Mutating a minibinder against 5-formyltetrahydrofolate cyclo-ligase

The target was 5-formyltetrahydrofolate cyclo-ligase from Enterobacterales.

Target sequence: MLTSTQRDKLKNIFNHRAKMKTINSFLSLQEPAGPEQILELRRLSDNDYFFVPVMPERKVNIPKPHGRFLFVIPSFSPGKVFCGVPDGYRTFASDIIKPIQGHTSICLDKDVFFAGEVDFINGVLKSWSNNSGHYMPKAELIDINFIPAVKLLLPKSKFNEIF

Starting binder sequence: MTEDEELLQKLQVDVDNNANEITDSPKIIKLQSQSGEAMAKVLGLAYNTLRGYGFSDEDAVSIAKAFREVFKDKYQ

Predicted structure:
Amino acid sequence: MLTSTQRDKLKNIFNHRAKMKTINSFLSLQEPAGPEQILELRRLSDNDYFFVPVMPERKVNIPKPHGRFLFVIPSFSPGKVFCGVPDGYRTFASDIIKPIQGHTSICLDKDVFFAGEVDFINGVLKSWSNNSGHYMPKAELIDINFIPAVKLLLPKSKFNEIF
Amino acid sequence: MTEDEELLQKLQVDVDNNANEITDSPKIIKLQSQSGEAMAKVLGLAYNTLRGYGFSDEDAVSIAKAFREVFKDKYQ
């Protein structure tokens, strides 16, 4: 049995989900990332972001986010922000986690609700963007596709619109 | 059918899709086949799907248990 609060939250998720607009990649798919290369972004506070590995059995100590990372919000998990270490840039994580080729390495041929880049200094989010050549998400999709969990992770006040 | 069962049927669609997306990577498939338990997999998939909606850990566990009870015959 669901509690009244749980029931209302599910109703809201599914009502919002019906309005969301998926984005396909219109370019060639990139080399698949392994699960060890995919990180879930979480936060304890505005100044304390951290990564959780997609594979919970992974026991590598993952450093606090620092530098630029690629992110996607998959359509099948609309409340999660998945990140990868970019190829061609050095981050504190680059020595521990193999870089991914690009945004489609995370979701492959599956649709996303958003994609871009996030910039951190020692667990503090400095900015994020819609900079993804494969998905090119329009900024208006933020108001359509972001559920409350994602709005907390990626506040619109720190958004840098690239196109 | 109750309102809760209707909502859990909508959740089932996402659980099935989630099982086929990230958790179907070759390394995840190998780990899941080593466990051999379909019901433990279903509970974990439902939990992960609910966390993806933004539910707290406590709510995700509670709802995943309700999901398991409603759909236990489908997943064994």

All the structures and effects on binding described here were predicted by computation, and none was measured at the bench.

1. The first design carried N48W, in the binder's third helix, and it was predicted to be tolerated, with no clear gain or loss. Asn48 had only grazed target Lys80, and the much larger tryptophan only grazed target Leu44. The binder shifted, losing its backbone hydrogen bond to target Gly79 and its contact with target Pro78. The starting sequence remained the baseline, the best design so far.

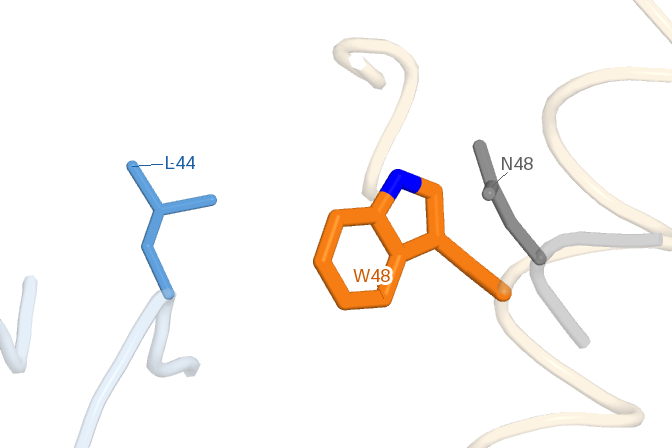
N48W near target Leu44, with the old binder laid onto the new pose, the old side chain gray, the new one orange and target residues blue. Here and below, any dashes link polar atoms that lie close in one sampled model; the description keeps to bonds found in a majority of the models.

2. With N20I, in the loop after the first helix, predicted affinity increased greatly. Asn20 had no steady partner, whereas isoleucine packed against target Val54. The binder moved, gaining a hydrogen bond from its Gly54 backbone to target Lys9 and losing the one to target Gly79. A branched hydrocarbon probably suited the valine's nonpolar surface better than an amide did. This design became the baseline.

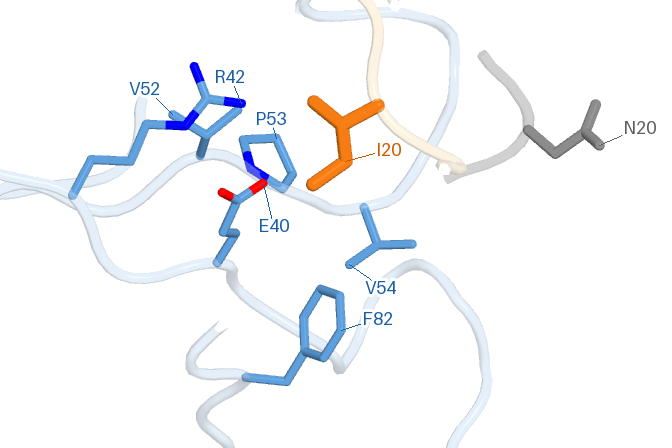
N20I with target Val52, Pro53, Val54 and Phe82, the old binder laid onto the new pose.

3. K10Y, in the first helix, was predicted to be severely damaging. Lys10 had rested against target Phe14, as a lysine's long carbon chain can against a ring. With tyrosine there, the binder could not be placed reliably, so there were no trustworthy new contacts to explain the result. Lys10 stayed.

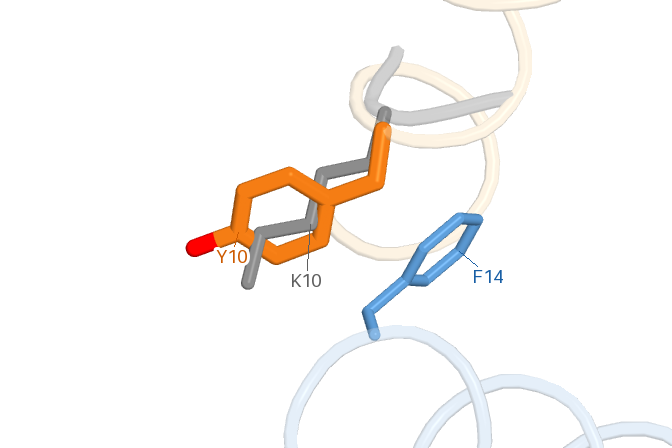
K10Y beside target Phe14, with the variant laid onto the earlier design's pose.

4. Next came D4R in the first helix together with A19Q in the following loop, and the modelled interface deteriorated sharply. Asp4 had formed a salt bridge with target Arg7 and a hydrogen bond to the backbone of target Leu2. Arginine still touched target Met1 and Leu2 but made neither bond, and binder position 19 had no steady contact before or after. The charge reversal was the likelier culprit, although the pair was never separated. Neither mutation was kept.

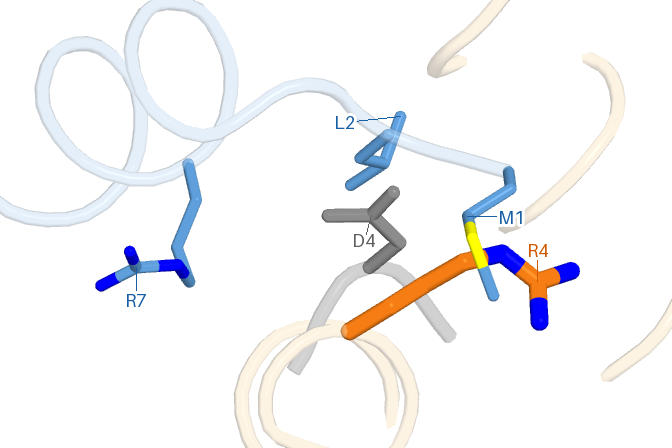
D4R with target Met1, Leu2 and Arg7.

5. I22E, in that same loop, was predicted to weaken binding. Ile22 had no consistent contact in this baseline. Glutamate reached target Met55 but also lay close to target Glu57. Trading a nonpolar side chain for a charged one may have been costly here, with repulsion between the acids adding to the cost. The baseline stood.

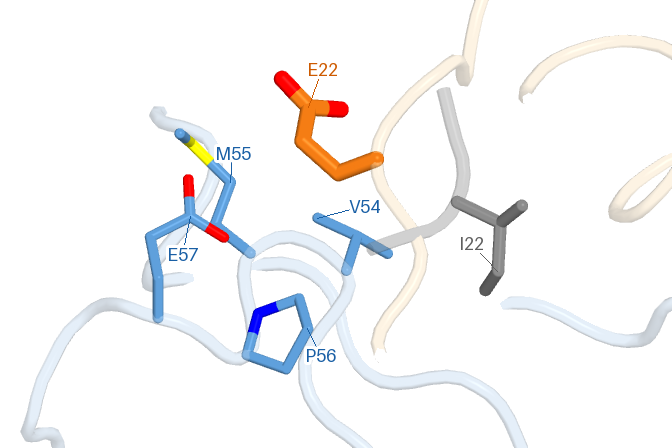
I22E with target Val54, Met55, Pro56 and Glu57, the old binder overlaid on the new pose.

6. G52S in the third helix was paired with A66Y in the fourth, and the modelled interface improved. Gly52 had merely brushed the target, while Ser52 made a backbone-to-backbone hydrogen bond with target Ala149. Ala66 had touched target Met1, and tyrosine covered both Met1 and Leu2, plausibly because its ring offered more nonpolar surface. Elsewhere, binder Ile22 picked up target Pro74 and Ile106. This design alone could not apportion the credit, and both mutations entered the baseline.

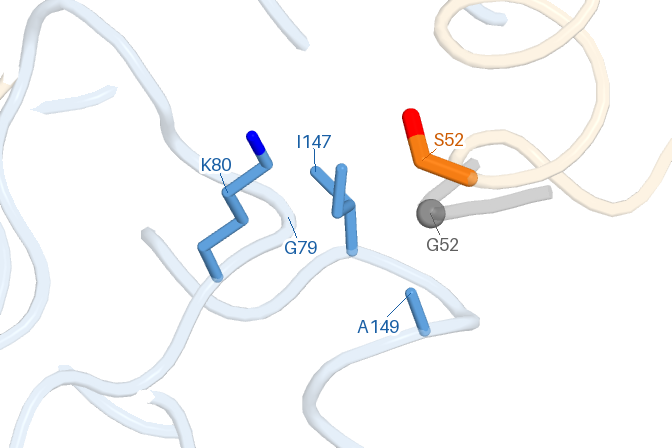
G52S with target Gly79, Lys80, Ile147 and Ala149.

7. After N17H, in the first helix, predicted affinity decreased steeply. Asparagine and histidine both lay against target Phe76, so the local contact explained little. However, binder Ile20 lost that same phenylalanine and binder Thr23 lost target Pro35, suggesting that the bulkier ring disturbed the neighbouring loop. Asn17 was retained.

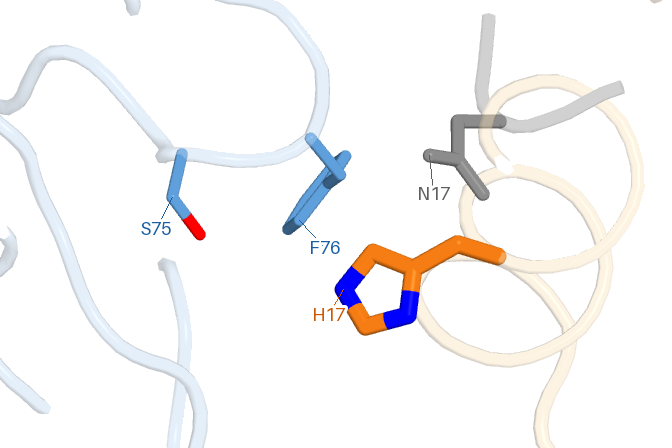
N17H beside target Ser75 and Phe76.

8. A design combining S52M in the third helix with F55Y in the loop beyond it was predicted to weaken binding greatly. Methionine leaned on target Gly79, and the backbone bond to target Ala149 disappeared. Phe55 had nestled against target Lys9, Leu10 and Ile13. Tyrosine instead packed against target Gln6 and Lys9 and hydrogen-bonded to the backbone of target Gln6 and Leu10. Those bonds may not have repaid the lost hydrophobic packing, but either mutation could have been responsible, and both were dropped.

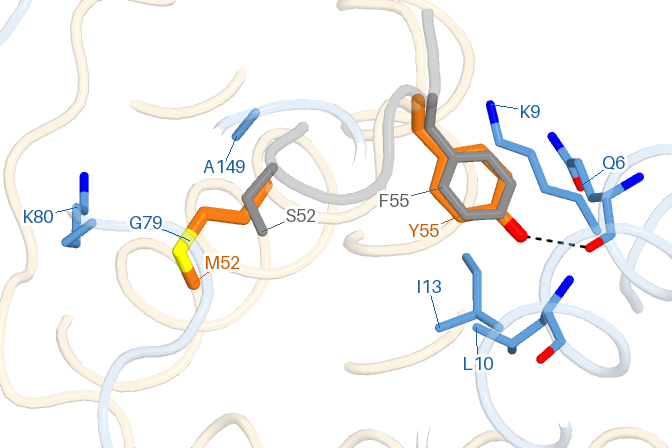
F55Y and S52M with target Gln6, Lys9, Leu10, Ile13, Gly79 and Ala149.

9. I29K, in the second helix, was predicted to be advantageous. Neither side chain made steady contact with the target, so the effect was presumably indirect. As the binder shifted, its Asp14 and Asn18 came against target Phe76 and its Ile20 reached target Phe82, while some other contacts lapsed, including a hydrogen bond to target Ser77. Closer packing around those rings may have helped, though the contacts did not reveal how lysine brought it about. I29K joined the baseline.

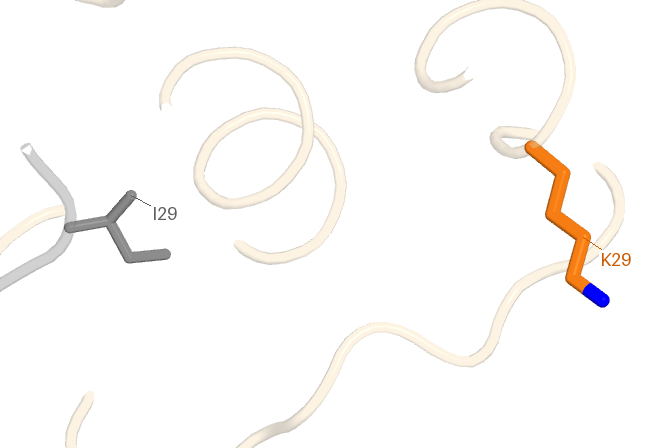
I29K, with the old binder laid onto the new pose and no target residue close enough to draw.

10. With D14N, in the first helix, predicted affinity decreased. Asp14 had formed a salt bridge with target Arg17 and touched target Phe76. Asparagine, similar in shape but neutral, lost both and lay against target Phe14. Binder Ile20 also came away from target Phe76 and Phe82, so the charge pair may have helped position the nearby loop. The baseline kept its aspartate.

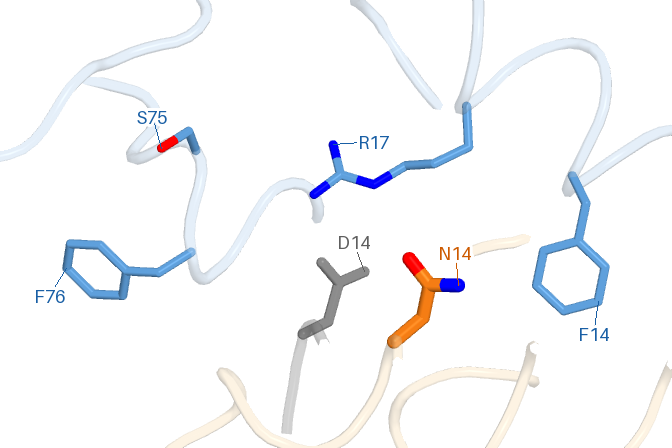
D14N with target Phe14, Arg17, Ser75 and Phe76.

11. G44L, in the third helix, was predicted to be highly damaging. Neither glycine nor leucine engaged the target steadily, yet binder Glu21 lost its salt bridge to target Lys80 and its packing against target Lys80 and Phe82. The added bulk might have altered the binder's own packing, but no direct contact accounted for the loss. The mutation was discarded.

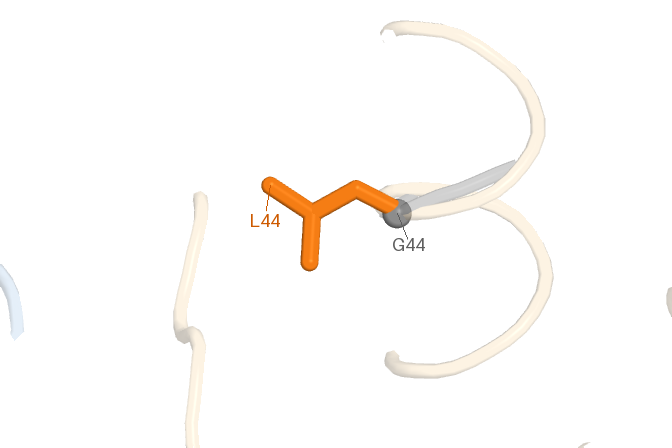
G44L, with no target residue near enough to be drawn.

12. Y66A returned a fourth-helix position to its starting residue, and the modelled interface deteriorated badly. Tyrosine had covered target Met1 and Leu2, which alanine could scarcely reach. Binder Asp14 and Asn17 also lost target Phe76. Because binder Ser52 stayed in place, this design isolated the tyrosine and supported a contribution of its own, at least in this baseline. Tyr66 was kept.

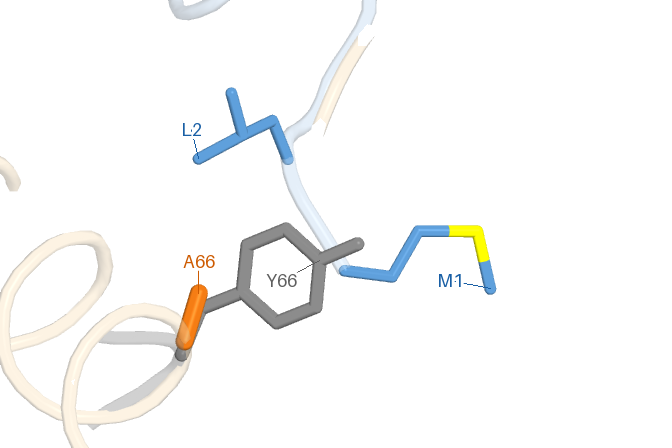
Y66A with target Met1 and Leu2, the old binder overlaid on the new pose.

13. N18Y and T23K, both in the loop after the first helix, were together predicted to weaken binding substantially. Tyrosine touched target Phe76, as Asn18 had. Thr23 had no steady partner, and lysine only skimmed target Val54 and Pro56. Between the mutated sites, binder Ile20 lost target Phe76 and binder Glu21 lost its salt bridge to target Lys80. The loop apparently fitted less well, through either mutation or both, and neither was carried forward.

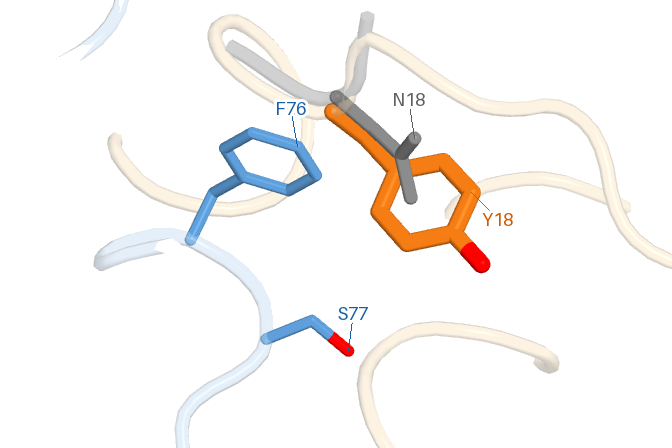
N18Y beside target Phe76 and Ser77.

14. When Q12N and D14N were combined in the first helix, the modelled interface deteriorated. Binder position 12 had no lasting contact in either form. Asn14 packed against target Phe14 and Arg17 and hydrogen-bonded to the arginine, but the salt bridge was gone, and binder Ile20 again left target Phe76 and Phe82. The outcome resembled that of D14N alone, suggesting that a neutral hydrogen bond was no substitute for the charge pair. The baseline was unchanged.

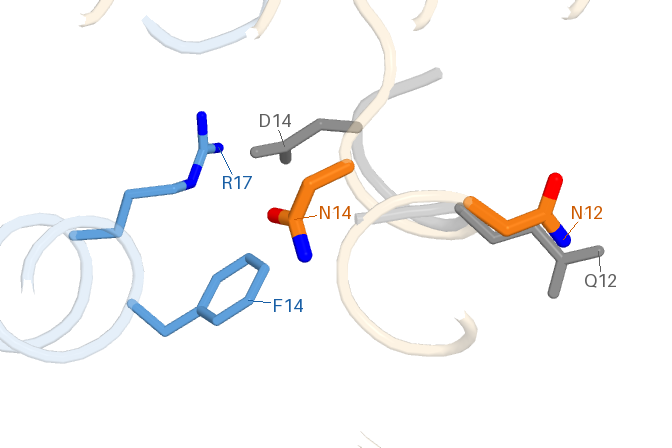
D14N and Q12N with target Phe14 and Arg17, the old binder laid onto the new pose.

15. Another first-helix pair, V13A and D14N, was predicted to be damaging. Neither valine nor alanine held a steady target contact. Asn14 once more exchanged the salt bridge with target Arg17 for a hydrogen bond and packing. New bonds elsewhere, from binder Glu3 to target Arg7 and binder Asp16 to target Ser77, apparently did not compensate. Both mutations were set aside.

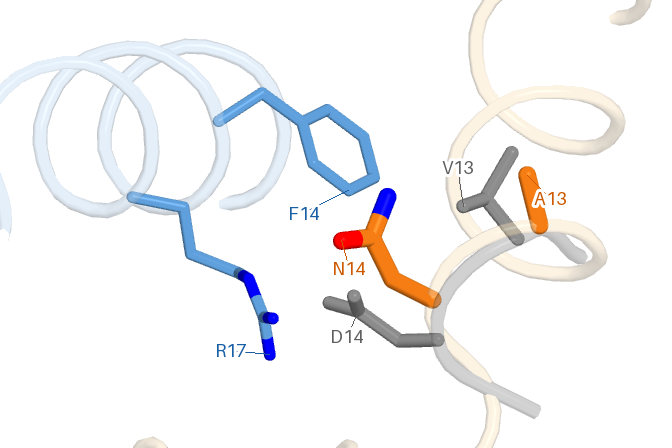
D14N and V13A with target Phe14 and Arg17, the old binder overlaid on the new pose.

16. With I22K, back in the loop after the first helix, predicted affinity decreased sharply. In this baseline Ile22 sat against target Pro56, which lysine hardly touched. Binder Ile20 lost target Phe76, and binder Glu21 lost target Lys80. Since glutamate had also fared poorly here, the position seemed to prefer a nonpolar side chain to either charge. Ile22 stayed.

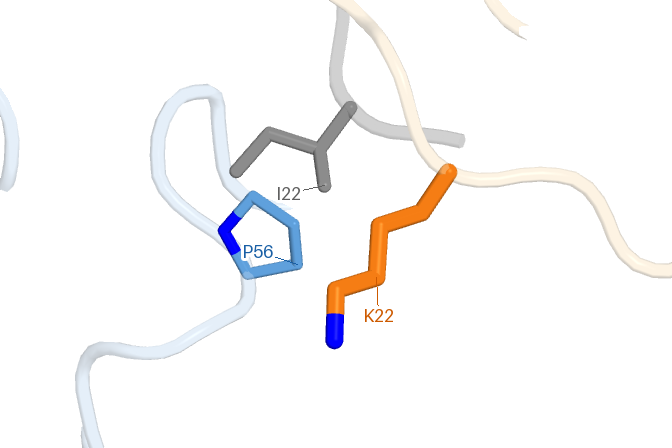
I22K beside target Pro56, with the old binder laid onto the new pose.

17. D14N in the first helix, combined with G44L in the third, was predicted to weaken binding. Asn14 made a hydrogen bond to target Arg17 in place of the salt bridge, and Leu44 again had no steady partner. The setback was smaller than with G44L alone, so the effects did not simply add. The shifted pose, in which binder Glu3 paired with target Arg7, may have softened it. The pair was not adopted.

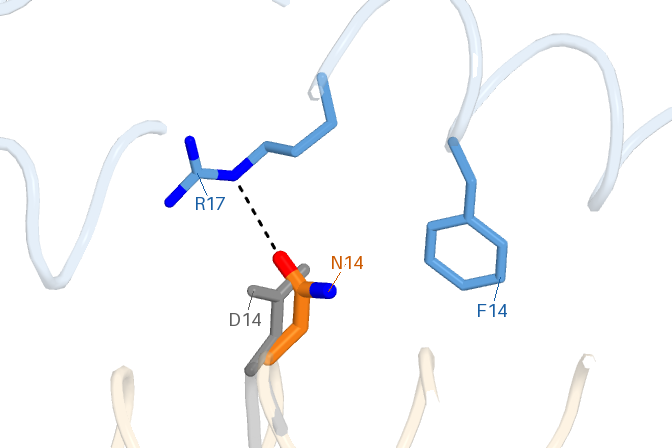
D14N with target Phe14 and Arg17, the old binder overlaid on the new pose.

18. N18F, in the loop after the first helix, was predicted to be severely damaging. Asn18 had rested on target Phe76, but phenylalanine found no stable contact. The binder shifted, its Ile20 leaving target Phe76 and Phe82 and its Glu21 no longer packing against target Lys80. Together with the design containing N18Y, this suggested that a large ring fitted poorly here, even next to an aromatic target residue. Asn18 was retained.

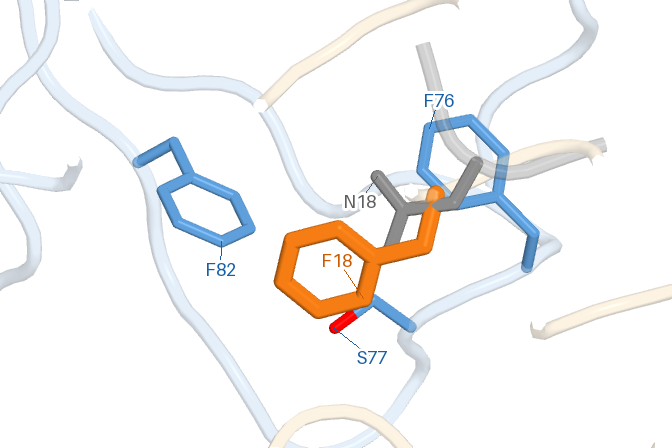
N18F with target Phe76, Ser77 and Phe82.

The best design overall was design 9, carrying N20I, I29K, G52S and A66Y. Its interface was modelled with confidence, and its predicted binding was far stronger than that of the starting binder.

Final binder sequence: MTEDEELLQKLQVDVDNNAIEITDSPKIKKLQSQSGEAMAKVLGLAYNTLRSYGFSDEDAVSIAKYFREVFKDKYQ

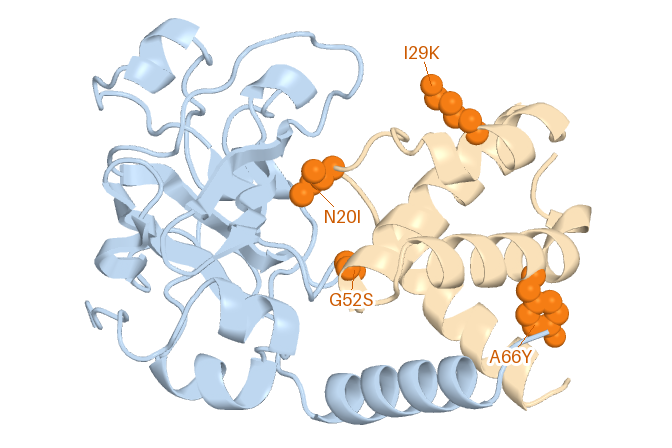
The whole final complex, with the target pale blue, the binder pale orange and the side chains that differ from the start as orange spheres.

So what did this target want from a binder? The predictions favored nonpolar cover over its amino-terminal region. Binder Leu7, Tyr53, Phe55 and Lys10 shared the surface formed by target Leu10, Ile13 and Phe14. Binder Ile63 met target Leu2, and a large ring at binder position 66 covered target Met1 and Leu2. Around that packing, they favored acids facing the target's basic residues: binder Glu3, Asp4, Asp14 and Glu21 paired with target Lys11, Arg7, Arg17 and Lys80, respectively. Of these acids, only Asp14 was tested alone.

In the binder's loop, the predictions favored branched hydrophobic side chains, with Ile20 against target Ile38, Val54, Phe76 and Phe82, and Ile22 against target Pro56. They also favored compact asparagines at binder positions 17 and 18, beside target Phe76. Binder Ser52 hydrogen-bonded to target Ser77 and Gly79, though its own contribution was never isolated, and binder Lys29 seemed to help indirectly.

The predictions argued against neutralizing binder Asp14, putting a charge at position 22, shrinking Tyr66, replacing Gly44 with leucine, or introducing the rings tried at positions 10, 17 and 18. Less certainly, because the mutations came in pairs, they disfavored reversing the charge of binder Asp4 and combining methionine at 52 with tyrosine at 55. Many of the damaging designs loosened binder Ile20 or Glu21 even when the mutation lay elsewhere, so the predictions favored keeping that loop seated against target Phe76, Lys80 and Phe82.